# Refining a nanobody against an SMI1/KNR4 family protein

The target was an SMI1/KNR4 family protein from Micromonosporaceae, possibly a single domain of it, and the binder was a 122-residue nanobody.

Target sequence: MHVLDDPDGLSPRAQAFLCRAGNRQPEQPRLLTDLMQVPDRSGRLIAAPLELTVRREAFATRFGGLRYDVRRSVRIGDERLDTLRRWQFDLLDMVRAERTGWSFAWYGERVSSPVLYLAHTDGRFGVSADGPFLEVCPSINHLIEGHALMDELYDWEPVPPSSLEAWVPNDMTNAHLGEFLAALPPVPEASGPCDRWWRSDELAIRLFHGWTGSQPRPTGIMIWSRNGQI

Starting nanobody: QVQLQESGGGLVQAGGSLRLSCAKSGRNDNIKYMGWFRQAPGKEREFVAAISLSDAATNYADSVKGRFTILRDKGMNTAYLQMNSLEPEDTAVYYCAARELNRAAGRIRTFWGQGTQVTVSS

The two are predicted to dock like this:
Amino acid sequence: MHVLDDPDGLSPRAQAFLCRAGNRQPEQPRLLTDLMQVPDRSGRLIAAPLELTVRREAFATRFGGLRYDVRRSVRIGDERLDTLRRWQFDLLDMVRAERTGWSFAWYGERVSSPVLYLAHTDGRFGVSADGPFLEVCPSINHLIEGHALMDELYDWEPVPPSSLEAWVPNDMTNAHLGEFLAALPPVPEASGPCDRWWRSDELAIRLFHGWTGSQPRPTGIMIWSRNGQI
Amino acid sequence: QVQLQESGGGLVQAGGSLRLSCAKSGRNDNIKYMGWFRQAPGKEREFVAAISLSDAATNYADSVKGRFTILRDKGMNTAYLQMNSLEPEDTAVYYCAARELNRAAGRIRTFWGQGTQVTVSS
């Protein structure tokens, strides 16, 4: 059943977001998976394996034609920047054999980008920039949850990271940063290898890592305050 | 309710020293940091120094490193800012601050003092 008809498995936040911002458009024409010839890991064309067929057609049933804009507010220097980030869940005809399982391409965010947006047959959302599958979220639901949270924070005030960093040593030691984060509820349904979220009724924090691999510390931190105070 | 009481401000000549004190009152076991901020006329409030009440780790603004020292007492109710080699640019209202990290309430808050004037004459 399509996610807009039955959003079961999503948080109340994500359901509200899809209710407000989500719509379903006719999908672009595509090949049915059981009619595809697909390259295996050696590049030889074979009939699409059952695992790939089942998972790619399940993605089409659950998310196909889904579209929404995510409202995003961020602070750059002294200024607030508000943007819309457009997402489209149409399948593309490209598929990949992975080290384990398969992945299949879908449209993703509407930007000019060399990044492929992928879904793995094990359920993970990931990307590729001319390289191996890089996991971003444990599932498509986690991706939607993160979009819903970012959209909710649009009405909040993005605040400088220095509002938090001033109180801890500049080297971002895990002990003190960890104590700050432990004071806020985590949002595991929106969190994954590339983003970690905490949110109370008054404050939200996002630690993010780039799509190029793990680092000992996060690549950056974003903070939102409901009332402009921290 | 946490309350912060600053003292020790005043007028001093360039090159001189002052010690600011900030007494924290009110029960709140979740105050984890104390610190000092300052605001010069026509400028935004800026960070000066902070100290962790749990392990005494400190952080300083680059403009005051080597000249200012933040300290706390054993009771963790008073923070001090020792200001040496004062310059006219250090003239500002100095505010004590205390930061609450309250896991049970899911809350981070900052409490502020009323401020104490420091004036450095040339």

All structures and binding effects here are model predictions, and experiments could show something different. Residues are numbered sequentially along each chain, with no antibody numbering scheme.

The starting design sat against helical stretches of the target. Binder residues Y33, F37, A50, A97 and R99 gathered around target W167, while binder Y33 and D55 hydrogen-bonded to target H176. CDR3 ran along the helix carrying target F180, with binder L101 and I108 lying against that ring. Each mutant was built on the running best and compared with it.

## R99P

Binder R99, in CDR3, rested against target W167 and F180 and hydrogen-bonded to the backbone of target S163. With R99P, predicted binding rose sharply over the starting design.

Proline gave up the hydrogen bond but stayed against both aromatic rings, and binder K32 gained a salt bridge to target E179. A nonpolar side chain probably suited this aromatic surface better than a long, charged one. R99P was carried forward as the running best.

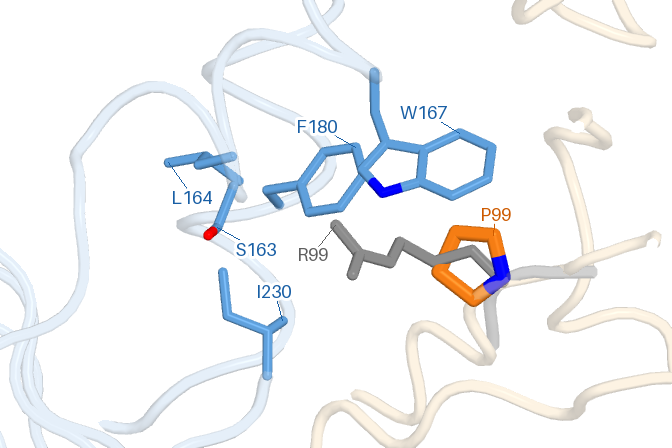
R99P near target S163, W167 and F180, with the old side chain in gray, the new one in orange and target residues in blue. Dashes in these pictures mark polar contacts in a single prediction; the text goes by what most predictions agree on, which may be fewer bonds.

## N102E

Binder N102, also in CDR3, only grazed target A183. When N102E was applied, binding was predicted to go down, and the replacement was dropped.

Glutamate grazed A183 in the same way. It added length and a negative charge without finding a partner, but the contacts did not explain the loss.

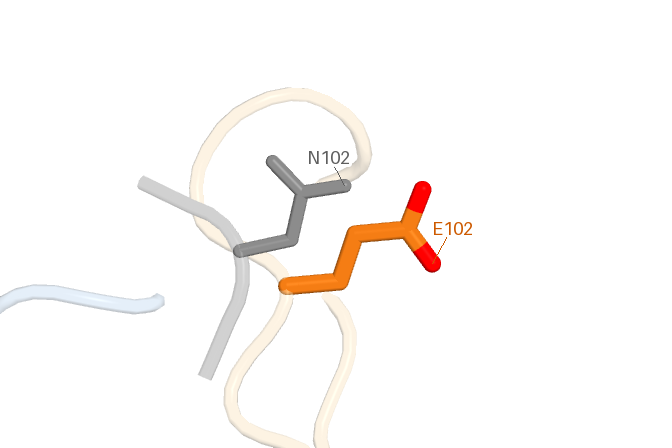
N102E, with no target residue near enough to be drawn.

## N102M

This mutant put methionine in place of the same asparagine, at the fringe of target A183. The computed effect of N102M on binding was strongly unfavorable, so N102 stayed.

Methionine hardly reached A183 either, but other parts of CDR3 lost their hold. Binder R107 lost a backbone-to-backbone hydrogen bond with target A183, and binder I108 came away from target A183 and L184. Since charged and nonpolar replacements both fared worse, asparagine may have helped to shape the loop.

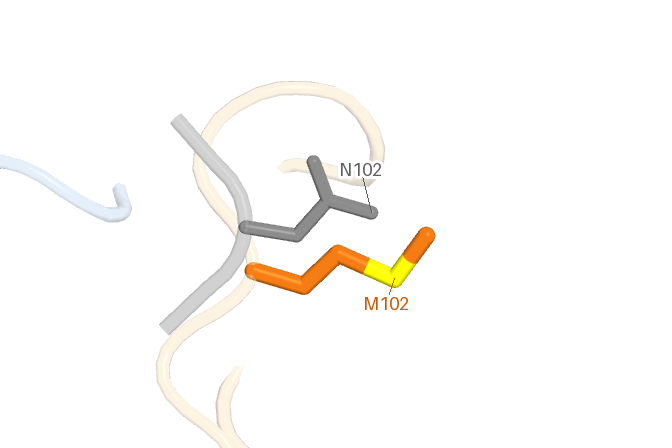
N102M, shown without target residues because none lies close enough.

## S52A

Binder S52, in CDR2, made only glancing contact with target H176. S52A left predicted binding about level with the running best.

Alanine kept the same faint contact, which suggested that the serine hydroxyl contributed little. The replacement was not kept.

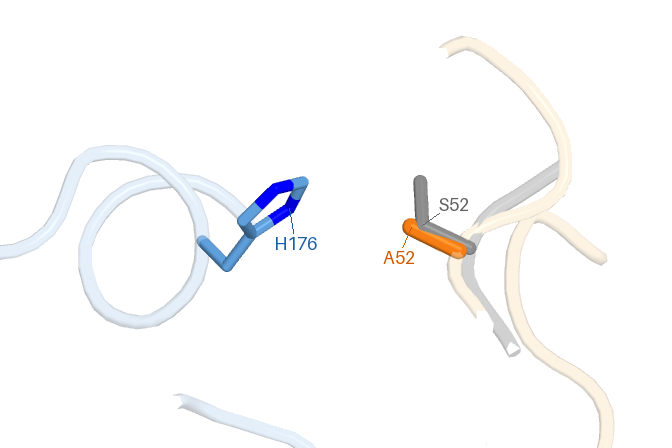
S52A beside target H176.

## R109K

Binder R109, in CDR3, had no stable contact with the target. With lysine in its place, binding was expected to stay flat.

K109 merely brushed target I230. Exchanging one positive side chain for another at the margin of the interface apparently mattered little, and R109 was retained.

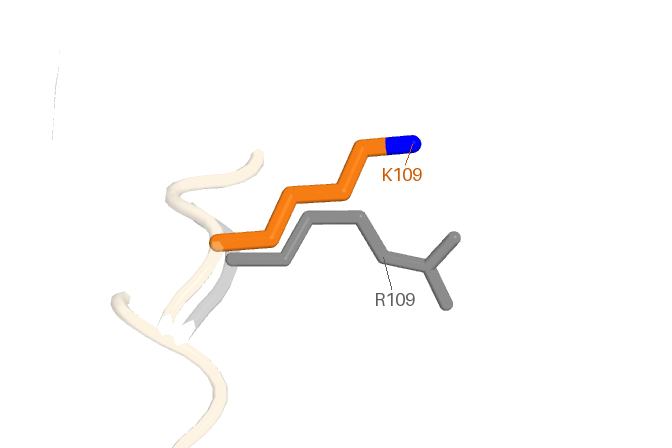
R109K, with no target residue within drawing range.

## Y33P

Binder Y33, in CDR1, lay against target W167, H176 and F180 and hydrogen-bonded to H176. The modelled effect of Y33P on binding was severely unfavorable, and it was discarded.

The mutant could not be placed reliably on the target, so its contacts were unknown. Proline has neither tyrosine's broad aromatic face nor its hydroxyl, and losing them probably removed a central anchor.

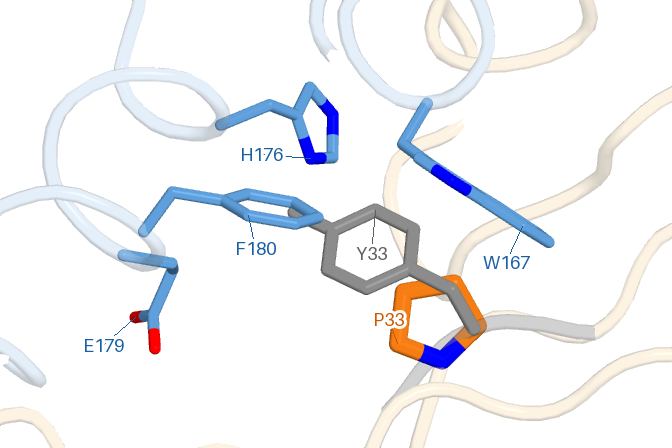
Y33P overlaid on the earlier design's pose, with target W167, H176, E179 and F180.

## P99L

Binder P99 sat against target W167 and F180. After P99L, predicted binding was roughly unchanged from the running best, and proline stayed.

Leucine touched the same rings, although binder K32 lost its salt bridge to target E179 and binder Y33 lost contact with target F180. The earlier gain therefore seemed to require neither proline's rigidity nor that salt bridge. Trading arginine for a nonpolar residue was the explanation that fitted both mutants.

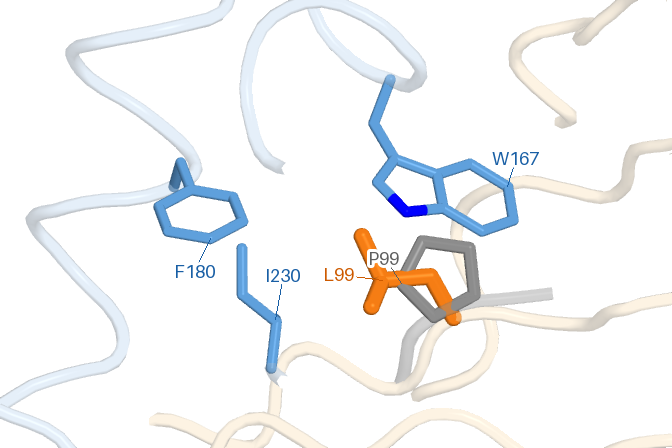
P99L among target W167, F180 and I230.

## Y33L

Here leucine replaced the binder tyrosine that bridged target W167, H176 and F180. Once Y33L was introduced, binding was predicted to fall steeply.

No dependable binding arrangement emerged. Leucine is hydrophobic and fits an ordinary backbone, so the result suggested that this site needed more than nonpolar bulk, perhaps a flat ring, the hydrogen bond to H176, or both. Y33 was retained.

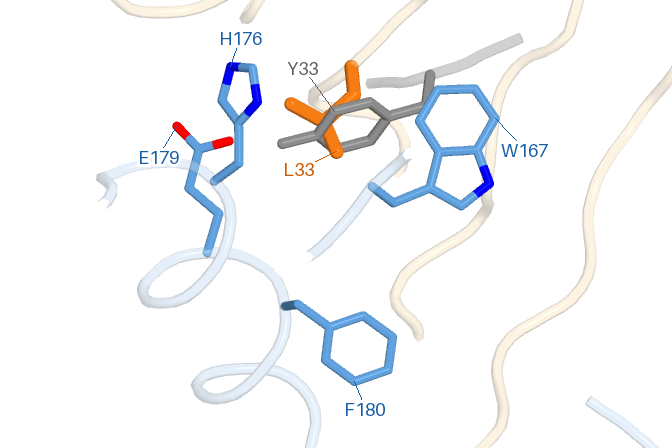
Y33L with target W167, H176, E179 and F180.

## I108L

Binder I108, in CDR3, nestled into a hydrophobic patch formed by target F180, A183, L184 and L203. The predicted effect of I108L on binding was unfavorable, and it was set aside.

Leucine kept F180 and L203 and reached target I230, but let go of A183 and L184. The two side chains are the same size and differ in where they branch. Isoleucine's branch next to the backbone probably fitted the patch more closely.

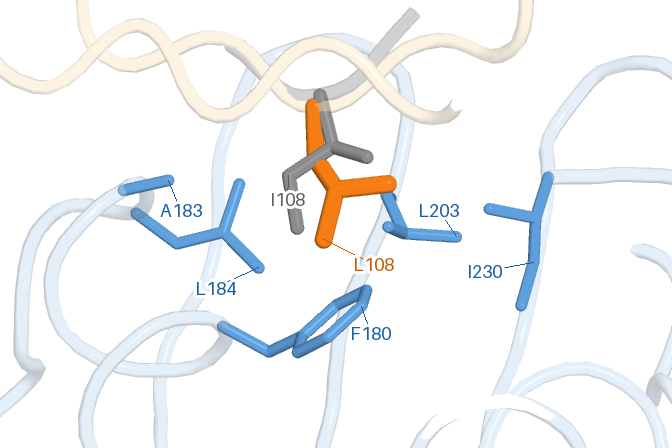
I108L amid target F180, A183, L184, L203 and I230.

## A50L

The methyl group of binder A50, in CDR2, lay against target W167. A50L brought computed binding far below that of the running best.

Leucine still touched W167 and also reached target M172, while binder Y33 gained a hydrogen bond to target E179. Despite these additions, the larger side chain may have crowded the tryptophan and disturbed the fit around it. A50 was kept.

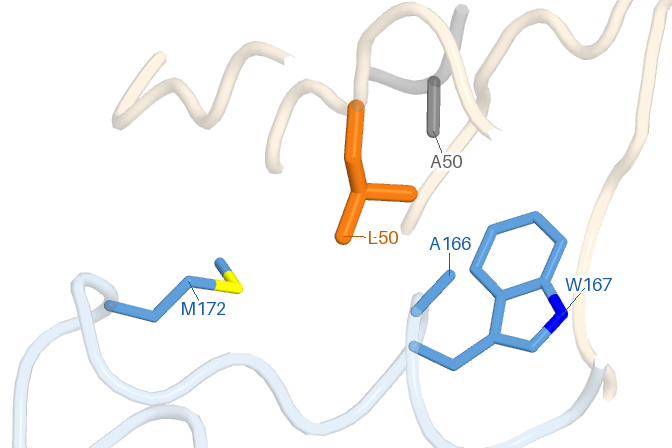
A50L next to target A166, W167 and M172.

## Y33E

This mutant exchanged binder Y33, with its ring against target W167, H176 and F180, for glutamate. With Y33E applied, binding was expected to drop sharply, and the tyrosine stayed.

The mutant's position on the target was uncertain. Glutamate could in principle hydrogen-bond to a histidine, but it offered no ring and would have brought a negative charge to an aromatic surface near target E179. Polarity alone seemed no better a substitute than hydrophobicity alone.

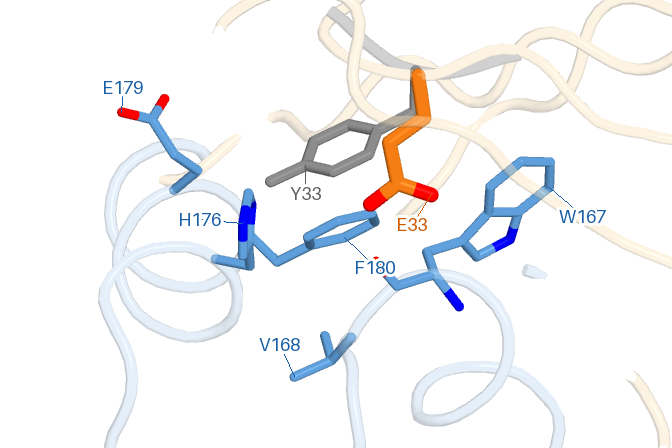
Y33E superimposed on the earlier design's pose, with target W167, H176, E179 and F180.

## G35S

Binder G35, in CDR1, lay just within reach of target W167. The predicted effect of G35S on binding was highly unfavorable, and it was not adopted.

No trustworthy complex was obtained, so there were no contacts to explain the loss. One plausible reading was that glycine, having no side chain, left space for the tryptophan, and that even serine intruded on it.

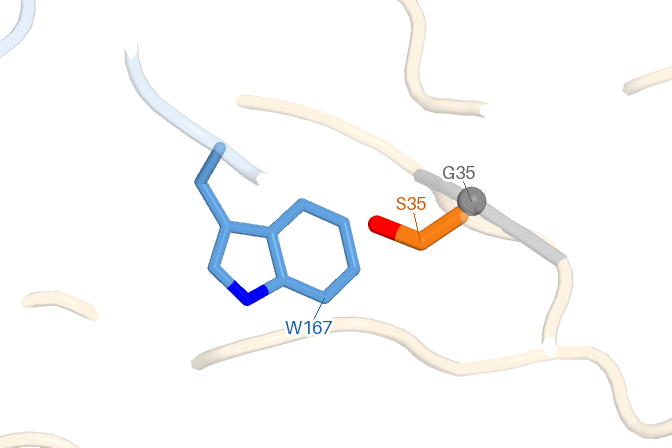
G35S placed on the earlier design's pose beside target W167.

## G106N

Binder G106, in CDR3, skimmed target A183, L184, P185 and S200. G106N raised predicted binding above the running best.

Asparagine settled against target P185, giving a definite contact where glycine had made only faint ones. This edge of the interface apparently had room for a side chain, and a polar amide could plausibly lean on the proline ring while remaining partly in water. G106N joined R99P in the running best.

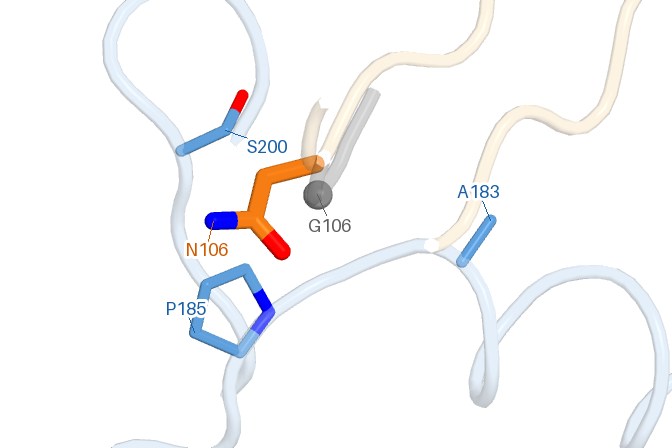
G106N near target A183, P185 and S200.

## L101F

Binder L101, in CDR3, rested on target E179 and F180. When phenylalanine took its place, binding was predicted to go down substantially, so L101 was retained.

F101 touched F180 but no longer E179, which instead gained a hydrogen bond from binder Y33. Binder D55 lost its hydrogen bond to target H176, binder P99 left target F180, and binder R107 lost its backbone bond to target A183. Such scattered losses suggested that the bulky, rigid ring had shifted the nanobody on the helix.

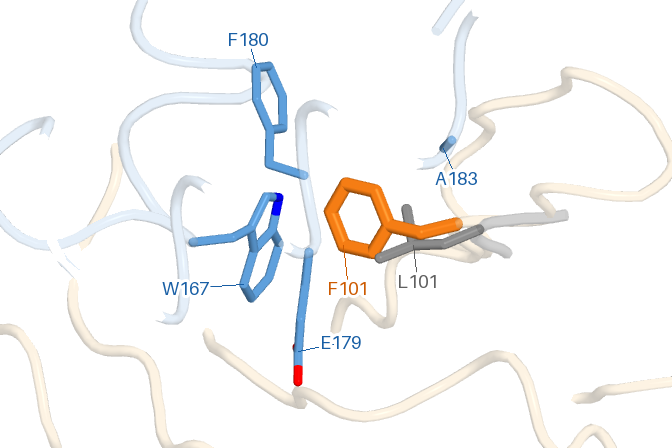
L101F with target W167, E179, F180 and A183.

## Y33G

Glycine at binder position 33 removed the whole side chain that had met target W167, H176 and F180. The computed effect of Y33G on binding was strongly unfavorable, and it was rejected.

Again the mutant had no convincing placement. Proline, leucine, glutamate and glycine had all fared similarly, pointing to the loss of tyrosine as the common cause. No other aromatic residue was tried, so the roles of the ring and the hydroxyl remained unseparated.

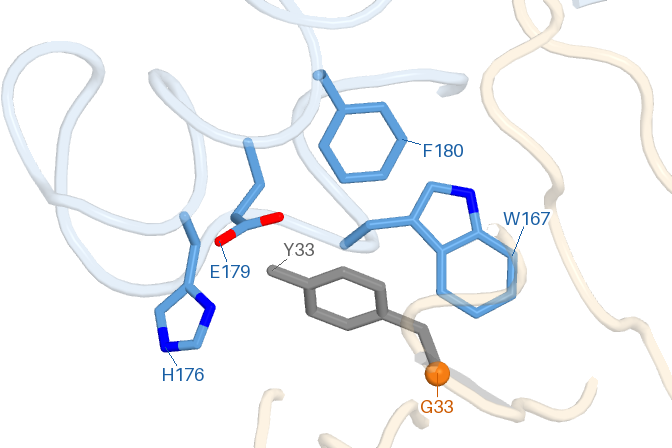
Y33G set onto the earlier design's pose, with target W167, H176, E179 and F180.

## The resulting design

The best design overall carried R99P and G106N. It was predicted to bind far better than the starting nanobody, with moderate confidence in the modelled interface.

Final nanobody: QVQLQESGGGLVQAGGSLRLSCAKSGRNDNIKYMGWFRQAPGKEREFVAAISLSDAATNYADSVKGRFTILRDKGMNTAYLQMNSLEPEDTAVYYCAAPELNRAANRIRTFWGQGTQVTVSS

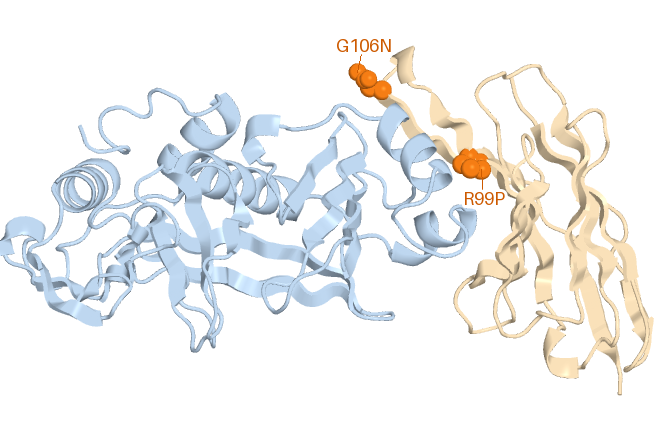
The whole final complex, with the target in pale blue, the binder in pale orange and the side chains changed by R99P and G106N as orange spheres.

## What this target wants from a binder

The predictions favored a close, largely nonpolar fit around target W167 and F180. That meant tyrosine at binder position 33, which also hydrogen-bonded to target H176, and proline or leucine in preference to arginine at 99. Binder G35 and A50 were best left small, probably to leave room for W167.

Along CDR3, the predictions favored leucine at binder position 101 against target E179 and F180, isoleucine at 108 in the patch reaching target L184 and L203, and asparagine at 106 against target P185. Asparagine was also preferred at binder position 102 despite its scant contact, while binder positions 52 and 109 tolerated the conservative replacements tried.

The changes to avoid, by these predictions, were removing binder Y33, adding bulk at 35, 50 or 101, lengthening the side chain at 102, and moving the branch at 108.